# Changing a nanobody against the protein-export chaperone SecB

Target, SecB from Thermodesulfobacteriota: MTDSNDLTFLDFRLVKLDFCINEQFSNVGQATVRTEFKVRQENNGARLKVYLTIFFKDKTAPFSIHLEGVGLFELKKPLNDTEIEELTHTYCTTTIFPYMREIIADISRRAGFPPLHIPQIDFAQVFKQQATEQTHHTLH

Starting nanobody, numbered sequentially along the chain: EVKLVESGGGLVQPGGSLRLSCAASGSIFSFDEMGWYRQTPGKQRDLVADIVWGFKAYYGDSVKGRFTISRDNTKNTVYLQMNSLKPEDTAVYYCYGKKEGSPAYWGQGTQVTVSS

A model of the two together, with the target as the first chain:
């Protein structure tokens, strides 16, 4: 596992937020929402940008979200492509995810829903499997 | 249409100085990052300097201490002060600008030639 001491986190920025209420939502029971994650990175040898996208594919959710954020990191030493990919899928996404989780909770609350708090995510596992992370949320 | 226009290139003797400017036209947004690359014939573009998200400027090793990048934060304009120029600094210098979430924009380049 590549050591997190190889990067310094500098800042996070919002790139895209697309939020729409599903007016056809019917809550006749518990709703399971499939949350998907995508990552990409840009590396110039000194600075690394990691873009994390969080979105729903499920039309049965009470709202839809498409959120993209980017973290800026400084490399403490040159890193090869394998090291960069490992850090991107583990340290970098884990570092920027709390910023994005807060945005999701805030926008859902402002739209009149109970805040949607996405649970802790094992990003190493998510990106290895290319799996959709399933979020269980009950609305009244 | 967003266009980046470089100016300030030219011919200078070794040890001399030049100041490059790059201004965006047609943009309704402030770039998140701006900077300079340079290219000599038959080689890939090399990063010379950039300013990313207002953080401390980054410089390529071969120009550190001799070149200074600066940016007008209220405008999409970036400058490169090049001092103590050497023949190996001869290249076409390209300005670029990037808004996060969009592809980078590039200028057409300005020639810098350092020759006695």
């Amino acid at each position: 596992m590549t050591d997190s001491n190889d990067l310094t986190f500098l800042d996070f920025r919002l790139v895209k937020l697309d939020f729409c209420i599903n007016e056809q939502f019917s809550n006749v029971g518990q709703a399971t929402v499939r949350t998907e994650f995508k990552v990409r990175q840009e590396n110039n040898g000194a600075r690394l940008k990691v873009y994390l996208t969080i979105f729903f594919k499920d039309k049965t959710a009470p709202f839809s979200i498409h959120l993209e954020g980017v973290g800026l990191f400084e490399l403490k030493k040159p890193l090869n492509d394998t090291e960069i990919e490992e850090l991107t899928h583990t340290y970098c996404t884990t570092t920027i995810f709390p910023y994005m989780r807060e945005i999701i909770a805030d926008i859902s609350r402002r739209a009149g829903f109970p805040p949607l708090h996405i649970p802790q995510i094992d990003f190493a596992q998510v990106f290895k499997q290319q799996a959709t992370e399933q979020t269980h949320h009950t609305l009244h | 249409e967003v266009k980046l226009v470089e100016s300030g290139g030219g011919l200078v003797q070794p040890g001399g100085s030049l100041r490059l400017s790059c201004a965006a036209s047609g943009s309704i947004f402030s770039f998140d990052e701006m900077g300079w690359y340079r290219q000599t014939p038959g080689k890939q573009r090399d990063l010379v300097a950039d300013i990313v998200w207002g953080f401390k400027a980054y410089y390529g090793d071969s120009v550190k201490g001799r070149f200074t990048i600066s940016r007008d934060n209220t405008k999409n304009t970036v400058y490169l002060q090049m001092n103590s120029l050497k023949p190996e600094d001869t290249a076409v210098y390209y300005c670029y600008g990037k808004k996060e979430g969009s592809p980078a924009y590039w200028g057409q380049g300005t020639q810098v030639t350092v020759s006695s």

Nothing here was measured; all structures and outcomes are predictions.

## Design 1: Y58W

The binder's Y58, in CDR2, rested against target A46. Predicted affinity after Y58W stood far below that of the starting design. The variant could not be placed reliably, so crowding by the larger ring is only a guess.

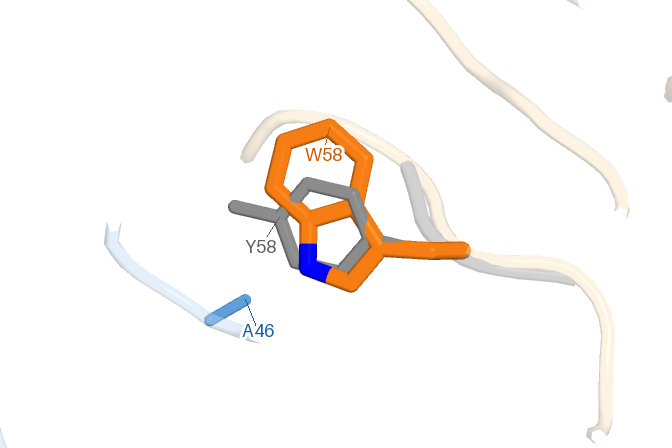
Y58W laid onto the earlier pose near target A46, with the old side chain gray, the new one orange and the target's residues blue. Each close-up shows one of several predicted models, with close polar atoms joined by dashes; only those that persist from model to model count as bonds in the text.

## Design 2: W53L

W53 in CDR2 lay against target D11, F12, R13, V70 and L72, with a backbone hydrogen bond to R13. Following W53L, modelled affinity decreased relative to the start. No trustworthy pose emerged, but leucine probably could not cover as much surface as tryptophan.

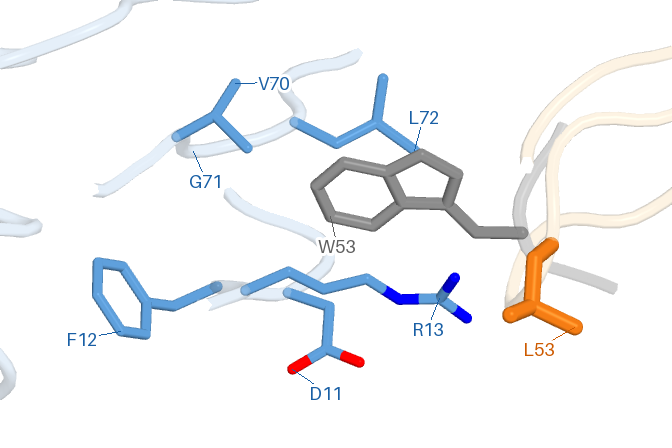
W53L laid onto the earlier pose near target D11, F12, R13, V70 and L72.

## Design 3: K98H

K98 in CDR3 formed a salt bridge with target E42, close to the target's like-charged K49. Computed against the start, K98H was strongly negative for binding. Its pose was uncertain, though a shorter, mostly neutral histidine would be expected to lose the bridge.

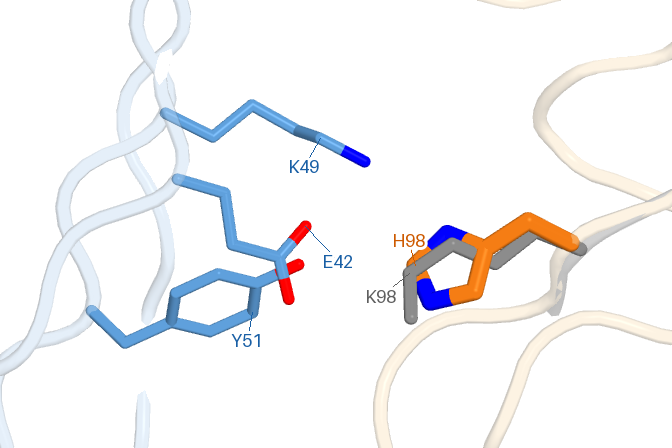
K98H laid onto the earlier pose near target E42, K49 and Y51.

## Design 4: W53F

This change put a smaller aromatic ring where W53 met the target patch around F12 and V70. By the model's reckoning, the variant was a far weaker binder than the start. It had no dependable pose, but aromatic character alone seemed insufficient.

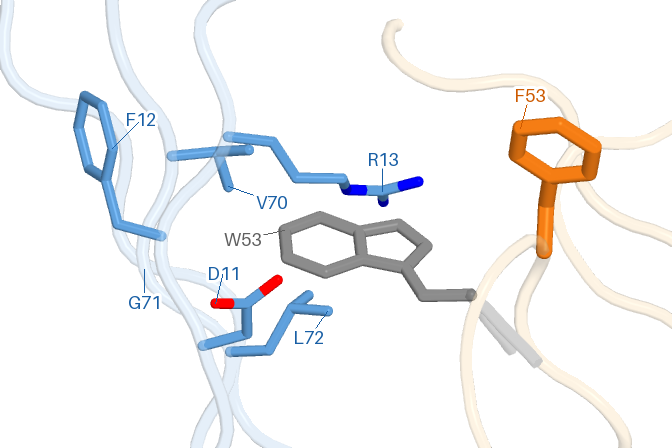
W53F with target D11, F12, R13, V70 and L72.

## Design 5: K56H

K56 in CDR2 made a backbone hydrogen bond to target R47. Here's what K56H did: it raised predicted affinity, giving a new best design so far.

H56 kept that bond, packed against target L10, D11 and L72, and hydrogen-bonded to D11, while binder F55 left that patch. Binder D50 gained a salt bridge to target R47, which binder V52 now touched too. The compact, polar ring probably suited this partly greasy, partly charged surface.

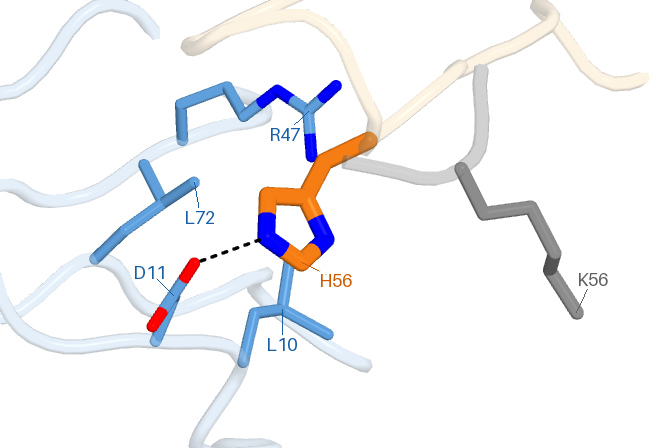
K56H with target L10, D11, R47 and L72, the old binder laid onto the new pose.

## Design 6: D50N

D50N removed the CDR2 charge paired with target R47. Predicted affinity stood below that of the best design so far. N50 only grazed target N44, and binder H56 lost its L10 contact and its bond to R47. New contacts from binder L47 and A57 apparently did not make up for the missing salt bridge.

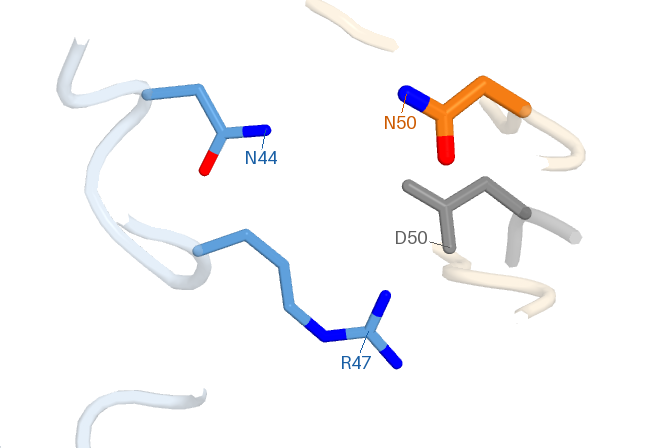
D50N with target N44 and R47.

## Design 7: W53Y

Binder W53 still covered target D11, F12, R13, V70 and L72. Following W53Y, modelled affinity decreased sharply from the best design so far. Without a reliable pose, the smaller, more polar ring is only a plausible cause.

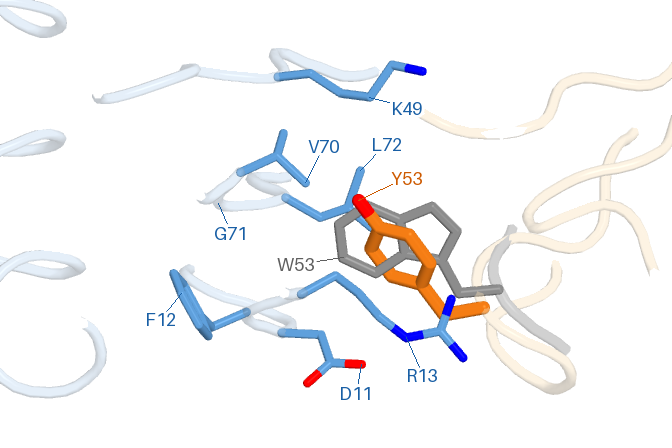
W53Y with target D11, F12, R13, V70 and L72.

## Design 8: H56K and A57Q

In CDR2, H56 sat on target L10, D11 and L72, while A57 just brushed target R47. Computed against the best design so far, H56K with A57Q was strongly negative for binding.

K56 touched only L10, and Q57 made no lasting contact. Binder Y58 left target A46, although binder E33 gained a bridge to R47. Losing the histidine probably hurt, but this design did not separate the changes.

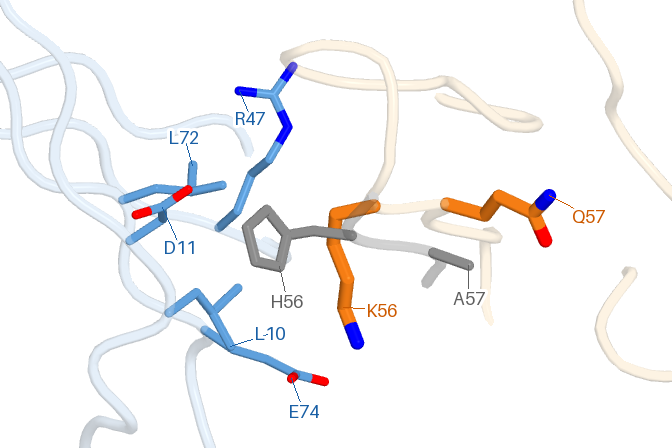
H56K and A57Q with target L10, D11, R47, L72 and E74.

## Design 9: V52I and F55E

In CDR2, V52 touched target R47 and L72, and F55 no longer had a stable partner. By the model's reckoning, the variant with V52I and F55E was a stronger binder than the best design so far, and both changes joined K56H.

I52 additionally reached target K49, while E55 sat near the target's like-charged D11. Extra packing or the removal of an idle hydrophobic ring may have helped; neither change can be credited alone.

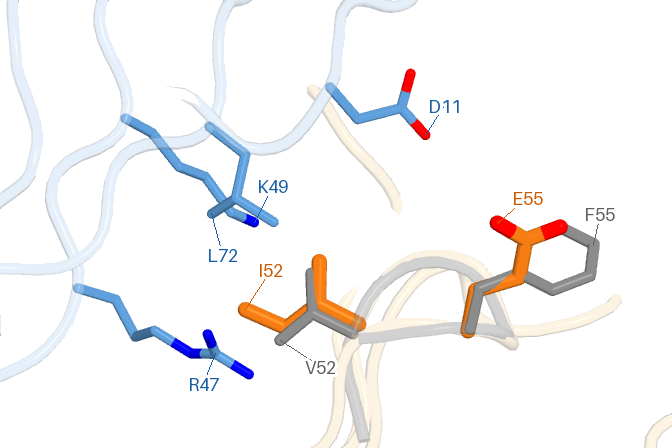
V52I and F55E with target D11, R47, K49 and L72.

## Design 10: W53Y

W53Y came up again in the updated binder, where W53 covered the same patch. Here's what it did this time: it lowered predicted affinity. Y53 retained target D11, R13 and L72 and made a backbone hydrogen bond to R13, but missed F12 and V70. Binder D32 also lost its bridge to R13. The reduced coverage suggested that tryptophan's breadth mattered.

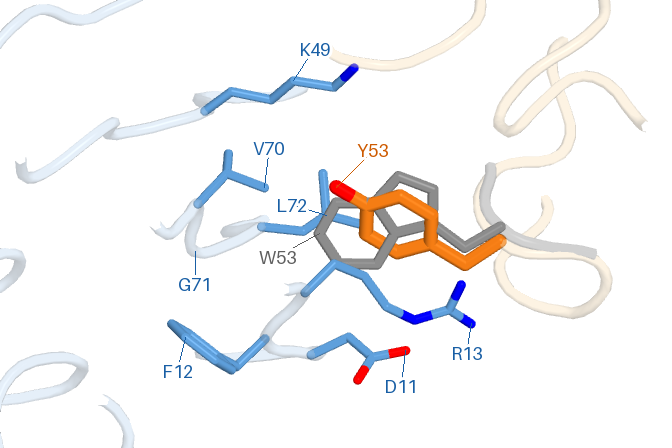
W53Y with target D11, F12, R13, K49, V70 and L72.

## Design 11: H56K

Lysine returned, this time alone, where binder H56 packed against target L10, D11 and L72. Predicted affinity stood far below that of the best design so far. K56 merely skimmed target R47, and binder I52 lost target K49. This supported the idea that histidine's ring was doing useful work.

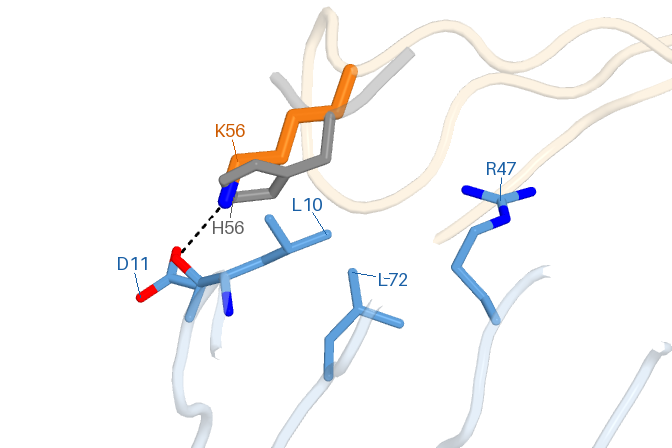
H56K with target L10, D11, R47 and L72.

## Design 12: G101V

G101 in CDR3 lightly touched target R40 and Y51. Following G101V, modelled affinity was roughly maintained, and the best design so far kept its glycine. Binder V101 and E100 both packed against Y51, but binder I52 lost target K49, perhaps cancelling the gain.

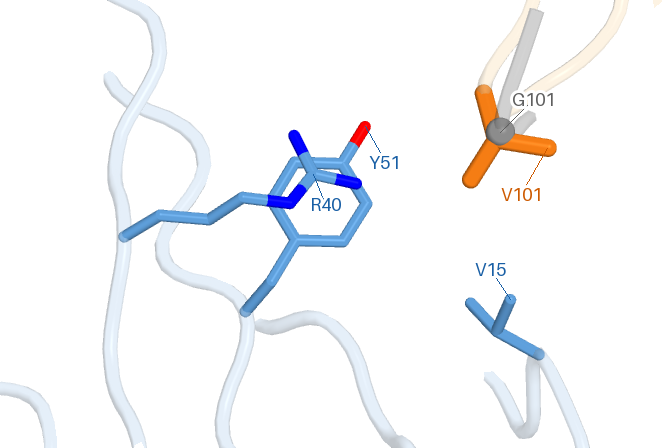
G101V with target V15, R40 and Y51.

## Design 13: E100D

E100 in CDR3 formed a salt bridge with target K49 and a hydrogen bond with target Y51. Computed against the best design so far, E100D was positive for binding, and it was carried forward.

D100 kept the bridge and packed against K49 and Y51, despite lying near the target's negative E42. Binder G101 gained backbone hydrogen bonds to E42 and Y51, and binder D50 bonded to target N44. The shorter acid may have drawn the loop closer.

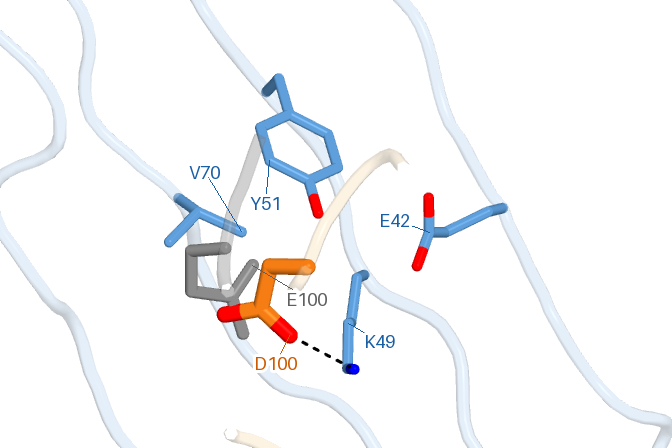
E100D with target E42, K49, Y51 and V70.

## Design 14: D50E

Binder D50 now engaged both N44 and R47 on the target. By the model's reckoning, the D50E variant was about as good a binder as the best design so far, and it was not kept. E50 preserved the hydrogen bond and salt bridge, while other contacts came and went. Taken with D50N, this suggested that charge mattered more than length.

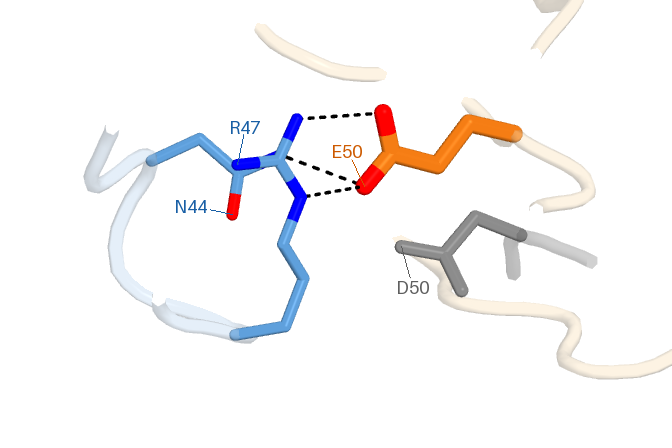
D50E with target N44 and R47.

## Design 15: S102I

S102 in CDR3 scarcely reached target E42. Here's what S102I did to the best design so far: it lowered predicted affinity. I102 found no consistent partner, binder D50 lost its bond to target N44, and binder D100 came off target Y51. The bulky, branched side chain may have disturbed the loop.

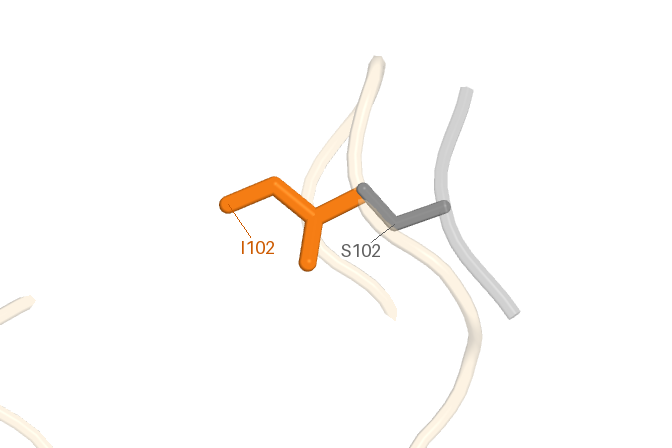
S102I, with no target residue near enough to draw.

## Design 16: H56N

Binder H56 packed against target L10, D11 and L72 and hydrogen-bonded to D11 and R47. Predicted affinity after H56N stood far below that of the best design so far. N56 retained only L72 and the backbone bond to R47. Like lysine, asparagine seemed unable to match histidine's mix of packing and hydrogen bonding.

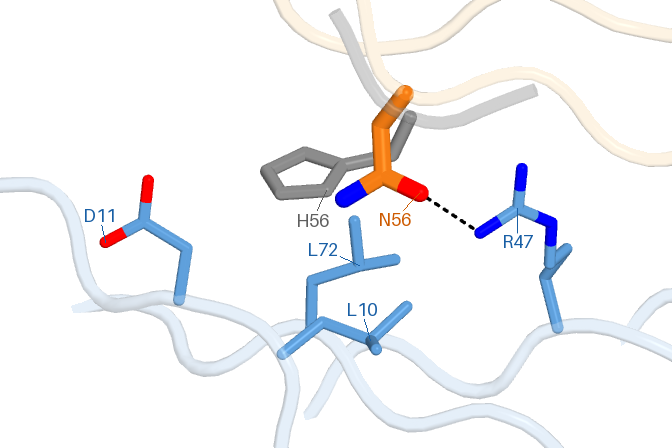
H56N with target L10, D11, R47 and L72.

## Design 17: Y58H

Binder Y58 rested on target A46 and R47. Following Y58H, modelled affinity decreased steeply from the best design so far. H58 kept both contacts and added a hydrogen bond to target E74, while binder D50 lost its bond to target N44. These contacts do not readily explain so large a drop.

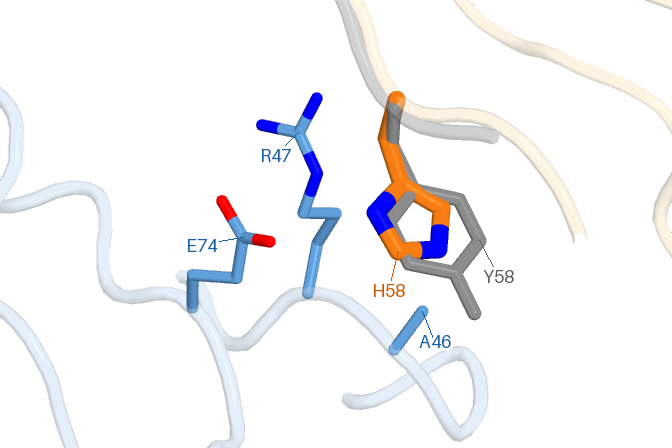
Y58H with target A46, R47 and E74.

## Design 18: Y58F

Y58F removed the hydroxyl from the same ring beside target A46 and R47. Computed against the best design so far, the change was positive for binding, and it was kept.

F58 also reached target L10, L72 and E74. Binder E33 gained a bridge to R47, while binder I52 lost target R47 and K49. A nonpolar ring of this size probably settled in better than tyrosine, polar histidine or bulky tryptophan.

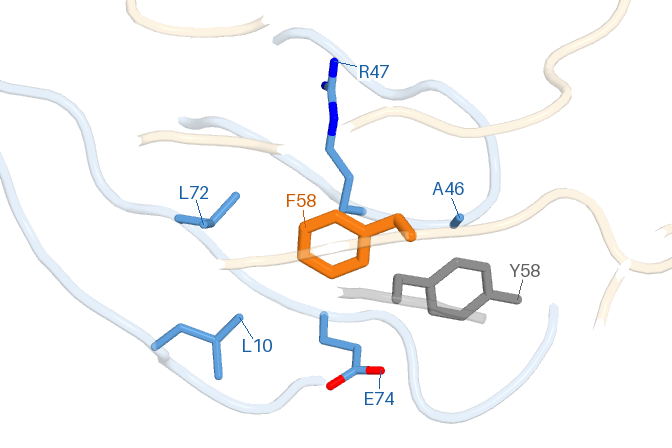
Y58F with target L10, A46, R47, L72 and E74.

## The final design: V52I, F55E, K56H, Y58F and E100D

The best design overall had a confidently modelled interface and was predicted to bind far better than the start.

Its sequence: EVKLVESGGGLVQPGGSLRLSCAASGSIFSFDEMGWYRQTPGKQRDLVADIIWGEHAFYGDSVKGRFTISRDNTKNTVYLQMNSLKPEDTAVYYCYGKKDGSPAYWGQGTQVTVSS

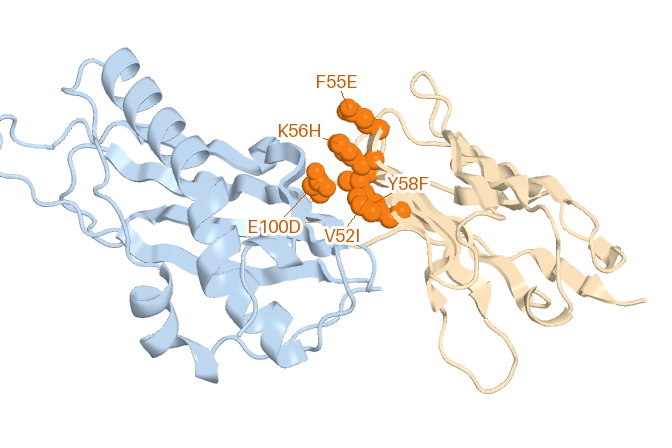
The final complex, with the target pale blue, the binder pale orange and the changed side chains as orange spheres.

## What this target wants

The predictions favored particular CDR2 rings around the target's strand residues L10, D11 and L72: broad tryptophan at binder position 53, histidine at 56 and phenylalanine at 58. Binder I52 also touched L72, but was favored only as tested alongside E55.

Around that core, they favored complementary charges: an acid at binder position 50 for target R47, a short acid at 100 for target K49, and lysine at 98 for target E42. Binder E33 bridged R47 and K49 too, though it was never varied.

They argued against shrinking binder W53, putting lysine or asparagine at 56, placing histidine or tryptophan at 58, removing the charge at 50 or 98, and introducing isoleucine at 102.